Interviewer: The target is a TIGR02254 family HAD hydrolase from Solobacterium: MIKTILWDIDGTILDFHSSAENSLKNTFKKFGYGEITDELLHMYEGINDVYWRKLEKGEITKEKLLVERFVEFFRKIGIENARAKEFNQAYLNGLLDTIVFMPEAYETVKKLHLKYKQYIVTNGVKQLQHKKISKAKIEEFFDDIFISDEIGYEKPQIEFFNHVFDRIEPQNRDEVIIIGDSLTSDIAGGIRAGIHTCWYHPSNEENHSDIKPECTVTSHLAFQELLKQL

The starting nanobody, numbered sequentially like the target, is: QLQLVESGGGLVQAGGSMRLSCAASGTSTILIMGWHRQAPGKQRELVARITGTDTEYDDSVKGRFTISRDNTKNTVYLQMNSLKVEDTAVYYCAAVNRVRPGGEIYITEYWGQGTQVTVSS

In silico complex, binder last:
């Protein structure tokens, strides 16, 4: 019987892709770097994913990640003398201009708050994540917020989850479920922590990895139905 | 694997009635069926949903629209009465199924292609 939900935020509650696309396009225009095509957006997303996976493994600091992803991106697209550090600051600020929920996400976290203990668990930048959560007006639906930047460890590292469980003190880990869109972060972390795992996967594409979630849902409505069956 | 086929759309005068149907095919367990709509220039929004015997309606259609389901045919219906010009939209059938291939639990939402409903003044 599930009593506690650990929620990823970017890609699960908030539509990070829409916010990131909007911020990248606007920041490119502001810096005079041209227009972002779908092909360039896809290239950036690939580079960004590689850097975040390095962070998950402890192979890079967050401060280096945030700038180096843009250094590599600008090099690949031929922008000389790019101001990657200043660009990153403007990009991060621009993420706050477009706060969009994944379909039915707001209603779901609000509804489930009445029945479950809920916590945010996110691999994000400290001040940015707090501002996103505040601007989305969802703090009241969560019992606490765990940000990797504040803890010093990232999902899927067991140390991150040890910190979380030291604070929430569940009676039984079998009463805890994590929901997230990242196999390498949320699902791998949940498996290591010995809790139920739910992969939020709205694209419904086949899982080609060795990481096997216990449950997969393609919508927030589907997640609500899953909880009734656990 | 789940396929949804809508029917019943078309042109109707304000104050009139129309009934939409959506048949689901496949062998999976269907947990929820429902209707959404998308008016020109607007986001897709919930109209009505049925889970078992429980129904849910958007406030704008309460008292005018009725959702019902025939579980033997896996078909959902939307009876629309007292239609208004504001009800003009593409109406989409939606269904949520459950499958357990290899013991893993998948709960998936599927959508139909949509049917146009036009309410003329």
């Amino acid at each position: 019987m599930i009593k506690t939900i650990l929620w990823d935020i970017d890609g699960t509650i908030l539509d990070f892709h829409s916010s990131a696309e909007n911020s990248l396009k606007n920041t490119f225009k502001k810096f005079g770097y041209g227009e972002i095509t779908d092909e360039l957006l896809h290239m950036y997303e690939g580079i960004n994913d590689v850097y975040w996976r390095k962070l998950e493994k402890g192979e890079i600091t967050k401060e280096k990640l945030l700038v180096e992803r843009f250094v590599e991106f600008f090099r690949k697209i031929g922008i000389e003398n790019a101001r990657a550090k200043e660009f990153n600051q403007a990009y991060l600020n621009g993420l706050l201009d477009t706060i969009v929920f994944m379909p039915e996400a707001y209603e779901t976290v609000k509804k489930l708050h009445l029945k479950y203990k809920q916590y945010i668990v996110t691999n994000g930048v400290k001040q940015l994540q707090h501002k996103k959560i505040s601007k989305a007006k969802i703090e009241e639906f969560f019992d606490d917020i765990f940000i990797s930047d504040e803890i010093g460890y990232e999902k899927p590292q067991i140390e991150f989850f040890n910190h979380v469980f030291d604070r929430i003190e569940p009676q039984n880990r079998d009463e805890v479920i994590i929901i997230g869109d990242s196999l390498t972060s949320d699902i791998a972390g949940g498996i290591r922590a010995g809790i139920h795992t739910c992969w939020y996967h709205p694209s419904n594409e086949e899982n080609h990895s060795d990481i096997k979630p216990e449950c997969t849902v393609t919508s927030h409505l589907a997640f609500q139905e899953l909880l009734k069956q656990l | 694997q789940l396929q949804l086929v809508e029917s019943g759309g078309g042109l109707v005068q304000a104050g009139g009635s129309m009934r939409l149907s959506c048949a689901a095919s496949g062998t999976s367990t269907i947990l929820i069926m429902g209707w959404h709509r998308q008016a020109p220039g607007k986001q897709r929004e919930l109209v009505a949903r049925i889970t078992g015997t429980d129904t849910e309606y958007d406030d704008s259609v309460k008292g005018r629209f009725t959702i019902s389901r025939d579980n033997t045919k896996n078909t959902v219906y939307l009876q629309m009465n007292s239609l208004k010009v504001e009800d003009t939209a593409v109406y989409y059938c939606a269904a949520v199924n459950r499958v357990r291939p290899g013991g893993e639990i998948y709960i998936t939402e599927y959508w139909g292609q949509g049917t146009q409903v036009t309410v003329s003044s």

Designer: However plausible they seem, all the structures and binding effects here are computed, not measured.

Interviewer: What does I105K do in the binder's CDR3?

Designer: Ile105 pairs its backbone with target Glu214 and Thr216 and rests against Cys215. With lysine, the modelled interaction gets far weaker. No reliable bound arrangement emerges, probably because a charge is poorly tolerated where a hydrophobic side chain lies against the target's strand.

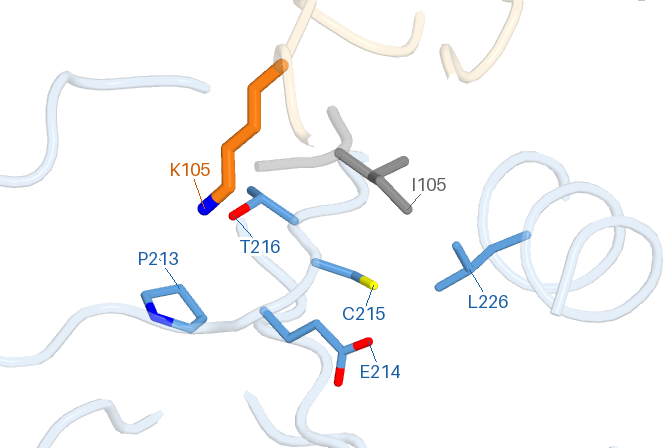
I105K is overlaid on the parent's pose near target Glu214, Cys215 and Thr216, with the old side chain gray, the new one orange and target residues blue. Only one of the repeated predictions is pictured each time, with dashes for its possible hydrogen bonds; the text follows the consensus of the predictions, so the two can differ.

Interviewer: What about N97D, in the same loop?

Designer: Asn97 has no lasting contact with the target. The modelled interaction becomes much weaker, and the mutant cannot be placed with confidence. The contacts don't explain this, though the asparagine may help shape CDR3.

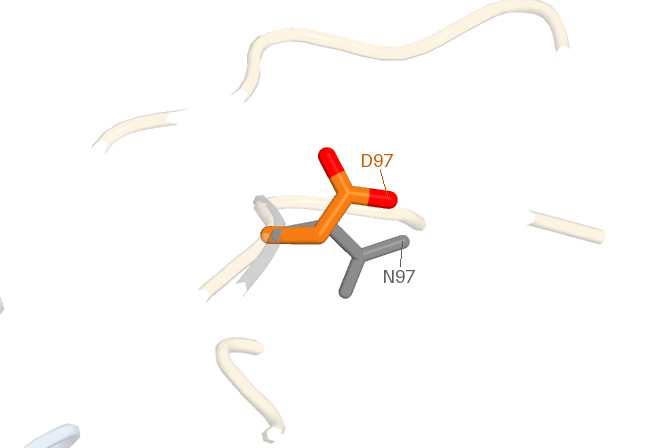
N97D is shown with no target residue near enough to draw.

Interviewer: And I32F, in CDR1?

Designer: Ile32 sits against Leu221 and Glu225 on a target helix. Phenylalanine makes the modelled interaction far weaker. There is no dependable pose to inspect, but a rigid ring may fit poorly in the space isoleucine fills.

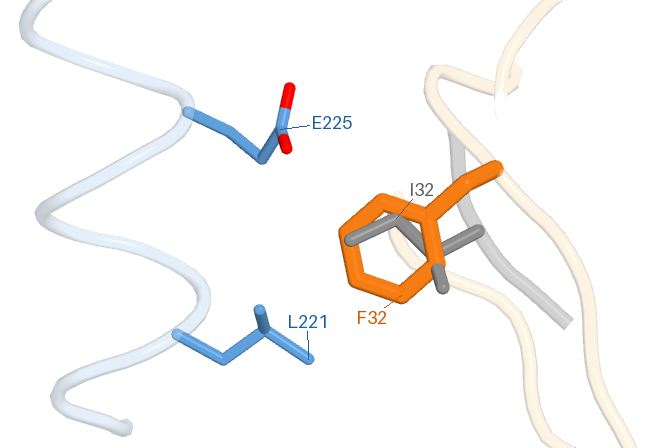
I32F appears beside target Leu221 and Glu225.

Interviewer: How does E104R fare in CDR3?

Designer: The binder's Glu104 only grazes the target loop at Lys212, Pro213 and Glu214. The modelled interaction gets stronger, and E104R enters the parent sequence. Arginine lies along Lys212 and hydrogen-bonds to the backbone of Lys212 and Pro213. It likely helps by donating hydrogen bonds to carbonyl oxygens, which glutamate cannot do.

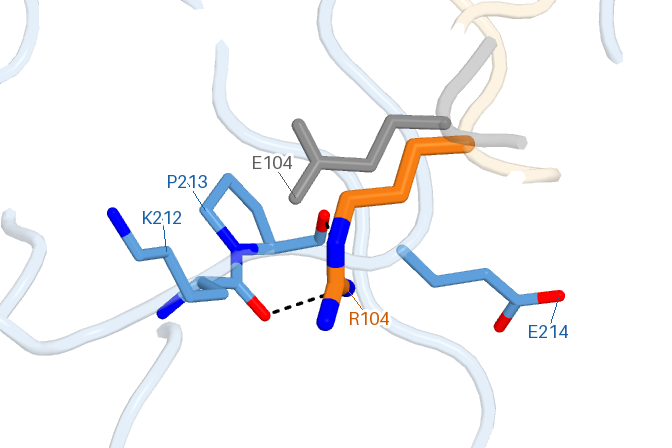
E104R is drawn with target Lys212, Pro213 and Glu214.

Interviewer: What happens with T51R in CDR2?

Designer: Thr51 scarcely reaches target Glu225. This edit strengthens the modelled interaction and is carried forward. Arginine presses against Glu225 and forms a salt bridge with it, which apparently outweighs having the target's positive Lys228 nearby.

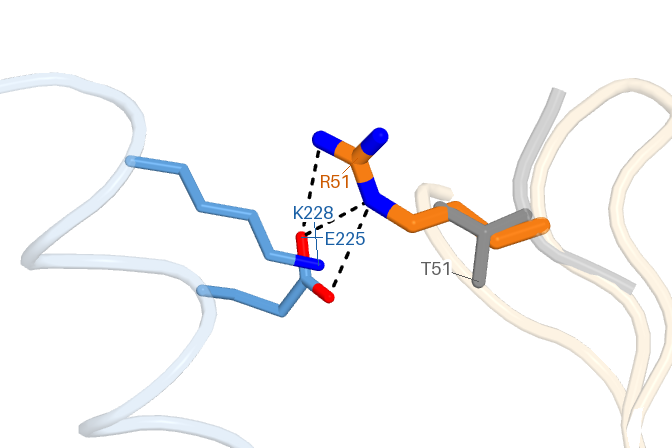
T51R is shown with target Glu225 and Lys228.

Interviewer: And R98E, back in CDR3?

Designer: Arg98 leans on target Gln229 and hydrogen-bonds to it. The modelled interaction grows stronger with glutamate, so R98E joins the parent sequence. Glu98 still bonds to Gln229, and binder Arg100 now does too. Binder Glu109 also no longer sits close to the like-charged target Glu104. Replacing one of several positive charges may let CDR3 settle more favorably.

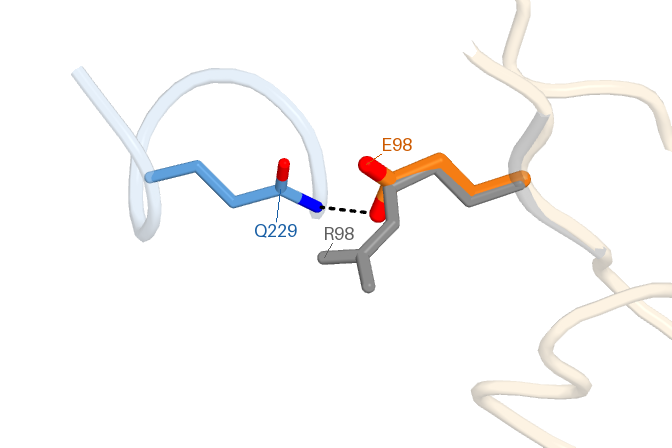
R98E appears next to target Gln229.

Interviewer: What if R51E reverses the charge at binder position 51?

Designer: Arg51 pairs with target Glu225 and lies near Lys228. The modelled interaction stays about the same, and the parent sequence keeps arginine. Glutamate swaps the relationships, bridging to Lys228 while sitting near Glu225. With both charges on this helix, either side chain can seemingly find a partner.

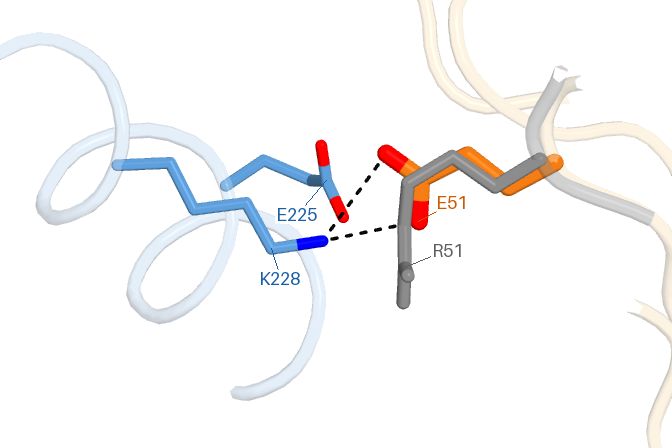
R51E is drawn with target Glu225 and Lys228.

Interviewer: What does I32G do?

Designer: Binder Ile32 covers target Leu221 and Glu225. With glycine, the modelled interaction is far weaker. The position loses steady contact, binder Val96 shifts from Leu221 to Glu225, and binder Arg49 loses its salt bridge to target Glu104. Isoleucine probably both fills space and keeps its neighbors aligned on the target.

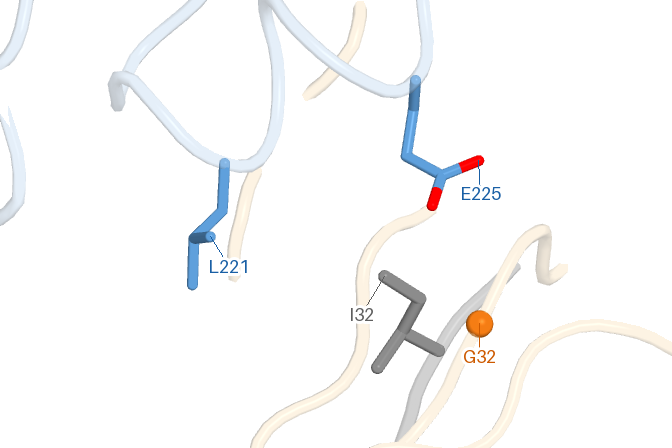
I32G is shown by target Leu221 and Glu225.

Interviewer: How about R100L in CDR3?

Designer: In the parent sequence, Arg100 hydrogen-bonds to target Gln229. Leucine weakens the modelled interaction. It makes no consistent contact, presumably because a shorter, nonpolar side chain cannot engage that amide.

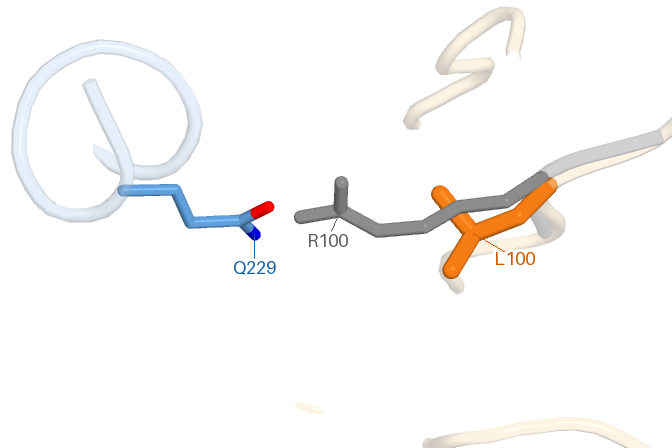
R100L appears with target Gln229.

Interviewer: And Y106F, further along the loop?

Designer: Tyr106 lies against target Thr216. The modelled interaction is essentially unchanged, so tyrosine stays. Phenylalanine keeps that packing, although binder Arg104 loses its hydrogen bond to the backbone of target Pro213. The hydroxyl seems dispensable.

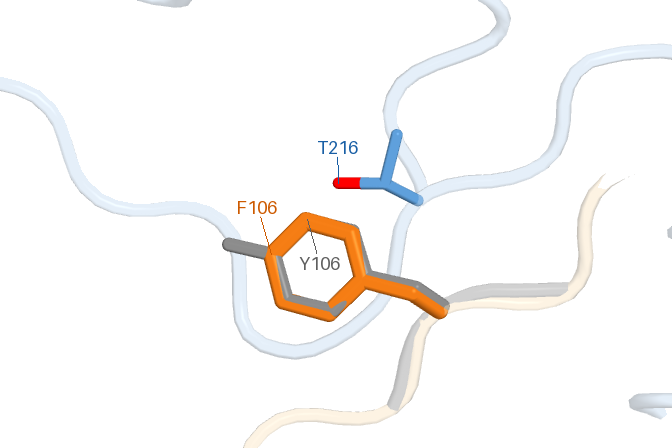
Y106F is drawn beside target Thr216.

Interviewer: What comes of I32Y?

Designer: This replaces the binder isoleucine resting on target Leu221 and Glu225. The modelled interaction gets weaker. Tyrosine touches both residues and adds a hydrogen bond to Glu225. That bond may explain why it costs less than phenylalanine, while a ring still seems to fit less well than isoleucine.

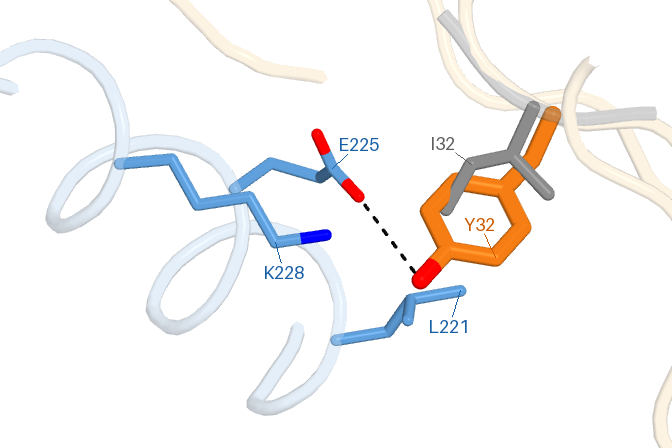
I32Y is shown with target Leu221, Glu225 and Lys228.

Interviewer: What about R49K in CDR2?

Designer: Arg49 forms a salt bridge with target Glu104 and touches Leu221. A weaker modelled interaction follows. Lysine loses the bridge and only brushes Leu221, while binder Glu109 again lies near target Glu104. Positive charge alone appears insufficient without arginine's reach and broad guanidinium group.

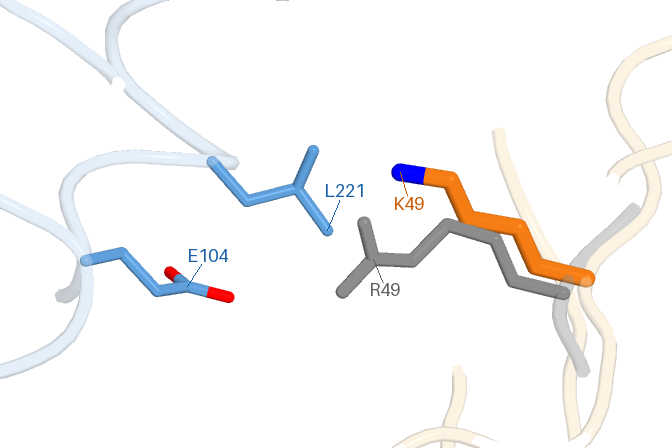
R49K appears with target Glu104 and Leu221.

Interviewer: How does the CDR3 mutant T108H compare?

Designer: Thr108 sits against target Thr218. Histidine leaves the modelled interaction weaker. It still touches Thr218, so the contacts offer no clear reason. Threonine's branched side chain may better support an extended backbone here.

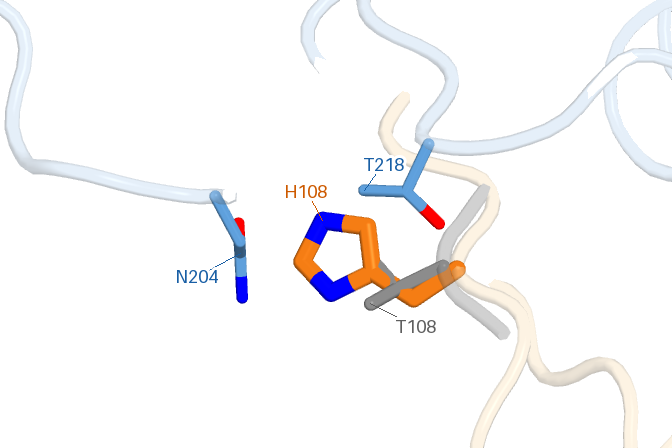
T108H is drawn with target Asn204 and Thr218.

Interviewer: And Y106A?

Designer: The ring of binder Tyr106 rests on target Thr216. The modelled interaction weakens with alanine, which hardly reaches that threonine. Since phenylalanine is tolerated, the ring's packing surface is probably what counts.

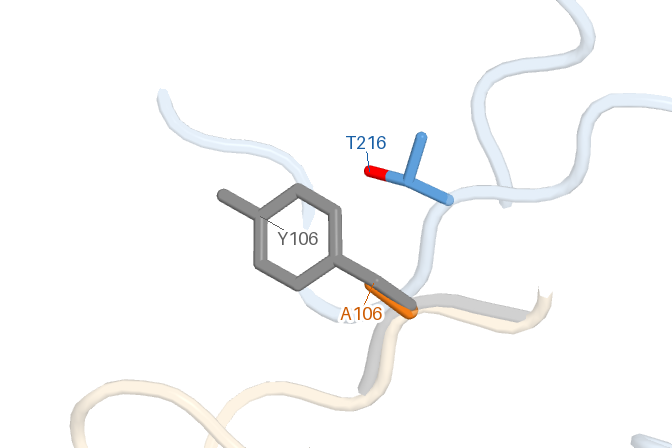
Y106A is shown next to target Thr216.

Interviewer: What does V96E do in CDR3?

Designer: Val96 contacts target Leu221. The modelled interaction gets much weaker, and no trustworthy pose results. A carboxylate beside leucine would likely give up water with no charged partner to compensate.

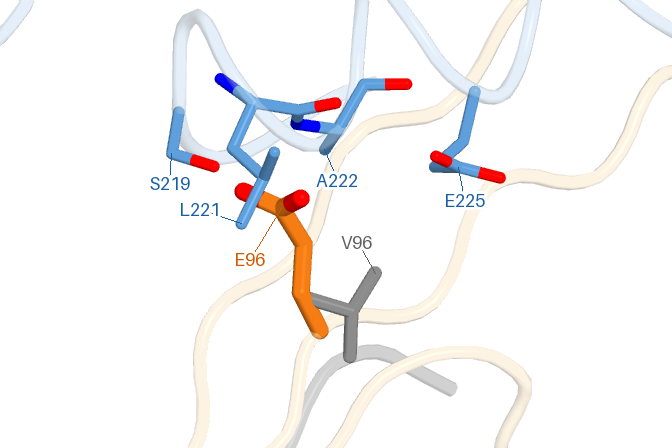
V96E is overlaid on the parent's pose near target Ser219, Leu221, Ala222 and Glu225.

Interviewer: And V96L?

Designer: The same binder valine, against target Leu221, becomes leucine. The modelled interaction holds roughly steady, and the parent sequence keeps valine. Leucine reaches both Leu221 and Ala222, but binder Glu109 loses its hydrogen bond to target Ser219. A somewhat larger hydrophobic side chain seems acceptable, with gain and loss perhaps cancelling.

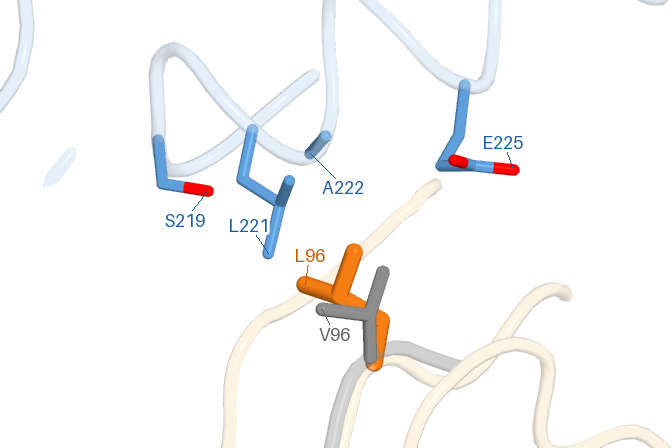
V96L appears with target Ser219, Leu221, Ala222 and Glu225.

Interviewer: Which sequence ranks highest overall?

Designer: The one carrying T51R, R98E and E104R. Its modelled interaction is far stronger than the starting nanobody's, and its interface is predicted with confidence: QLQLVESGGGLVQAGGSMRLSCAASGTSTILIMGWHRQAPGKQRELVARIRGTDTEYDDSVKGRFTISRDNTKNTVYLQMNSLKVEDTAVYYCAAVNEVRPGGRIYITEYWGQGTQVTVSS

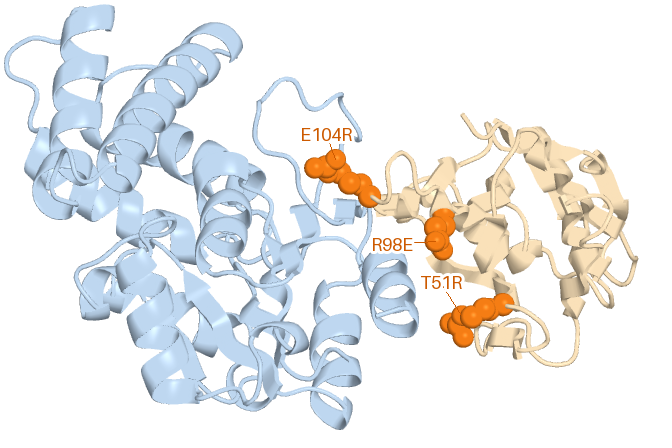
The final complex shows the target in pale blue and the binder in pale orange, with side chains that differ from the start as orange spheres.

Interviewer: So what does this target want from a binder?

Designer: The predictions favor a CDR3 that runs alongside the target from Glu214 to Thr218, pairing backbones through binder Ile105 and Ile107, whose side chains also reach target Leu226. Around them, the binder does best with arginine at 104, an aromatic ring at 106 and threonine at 108, while its Glu109 bonds to target Thr218 and Ser219.

Against target Leu221, they favor aliphatic binder residues: isoleucine at 32 and valine or leucine at 96. Polar contacts surround that patch. Binder Arg49 meets target Glu104, binder Glu98 and Arg100 share target Gln229, and either arginine or glutamate at binder position 51 finds an opposite charge on the helix.

The binder edits they disfavor are lysine at 105, glutamate at 96, rings or glycine at 32, histidine at 108, and shorter side chains at 49, 100 or 106. They also favor keeping binder Asn97 over aspartate, even though it makes no steady contact with the target.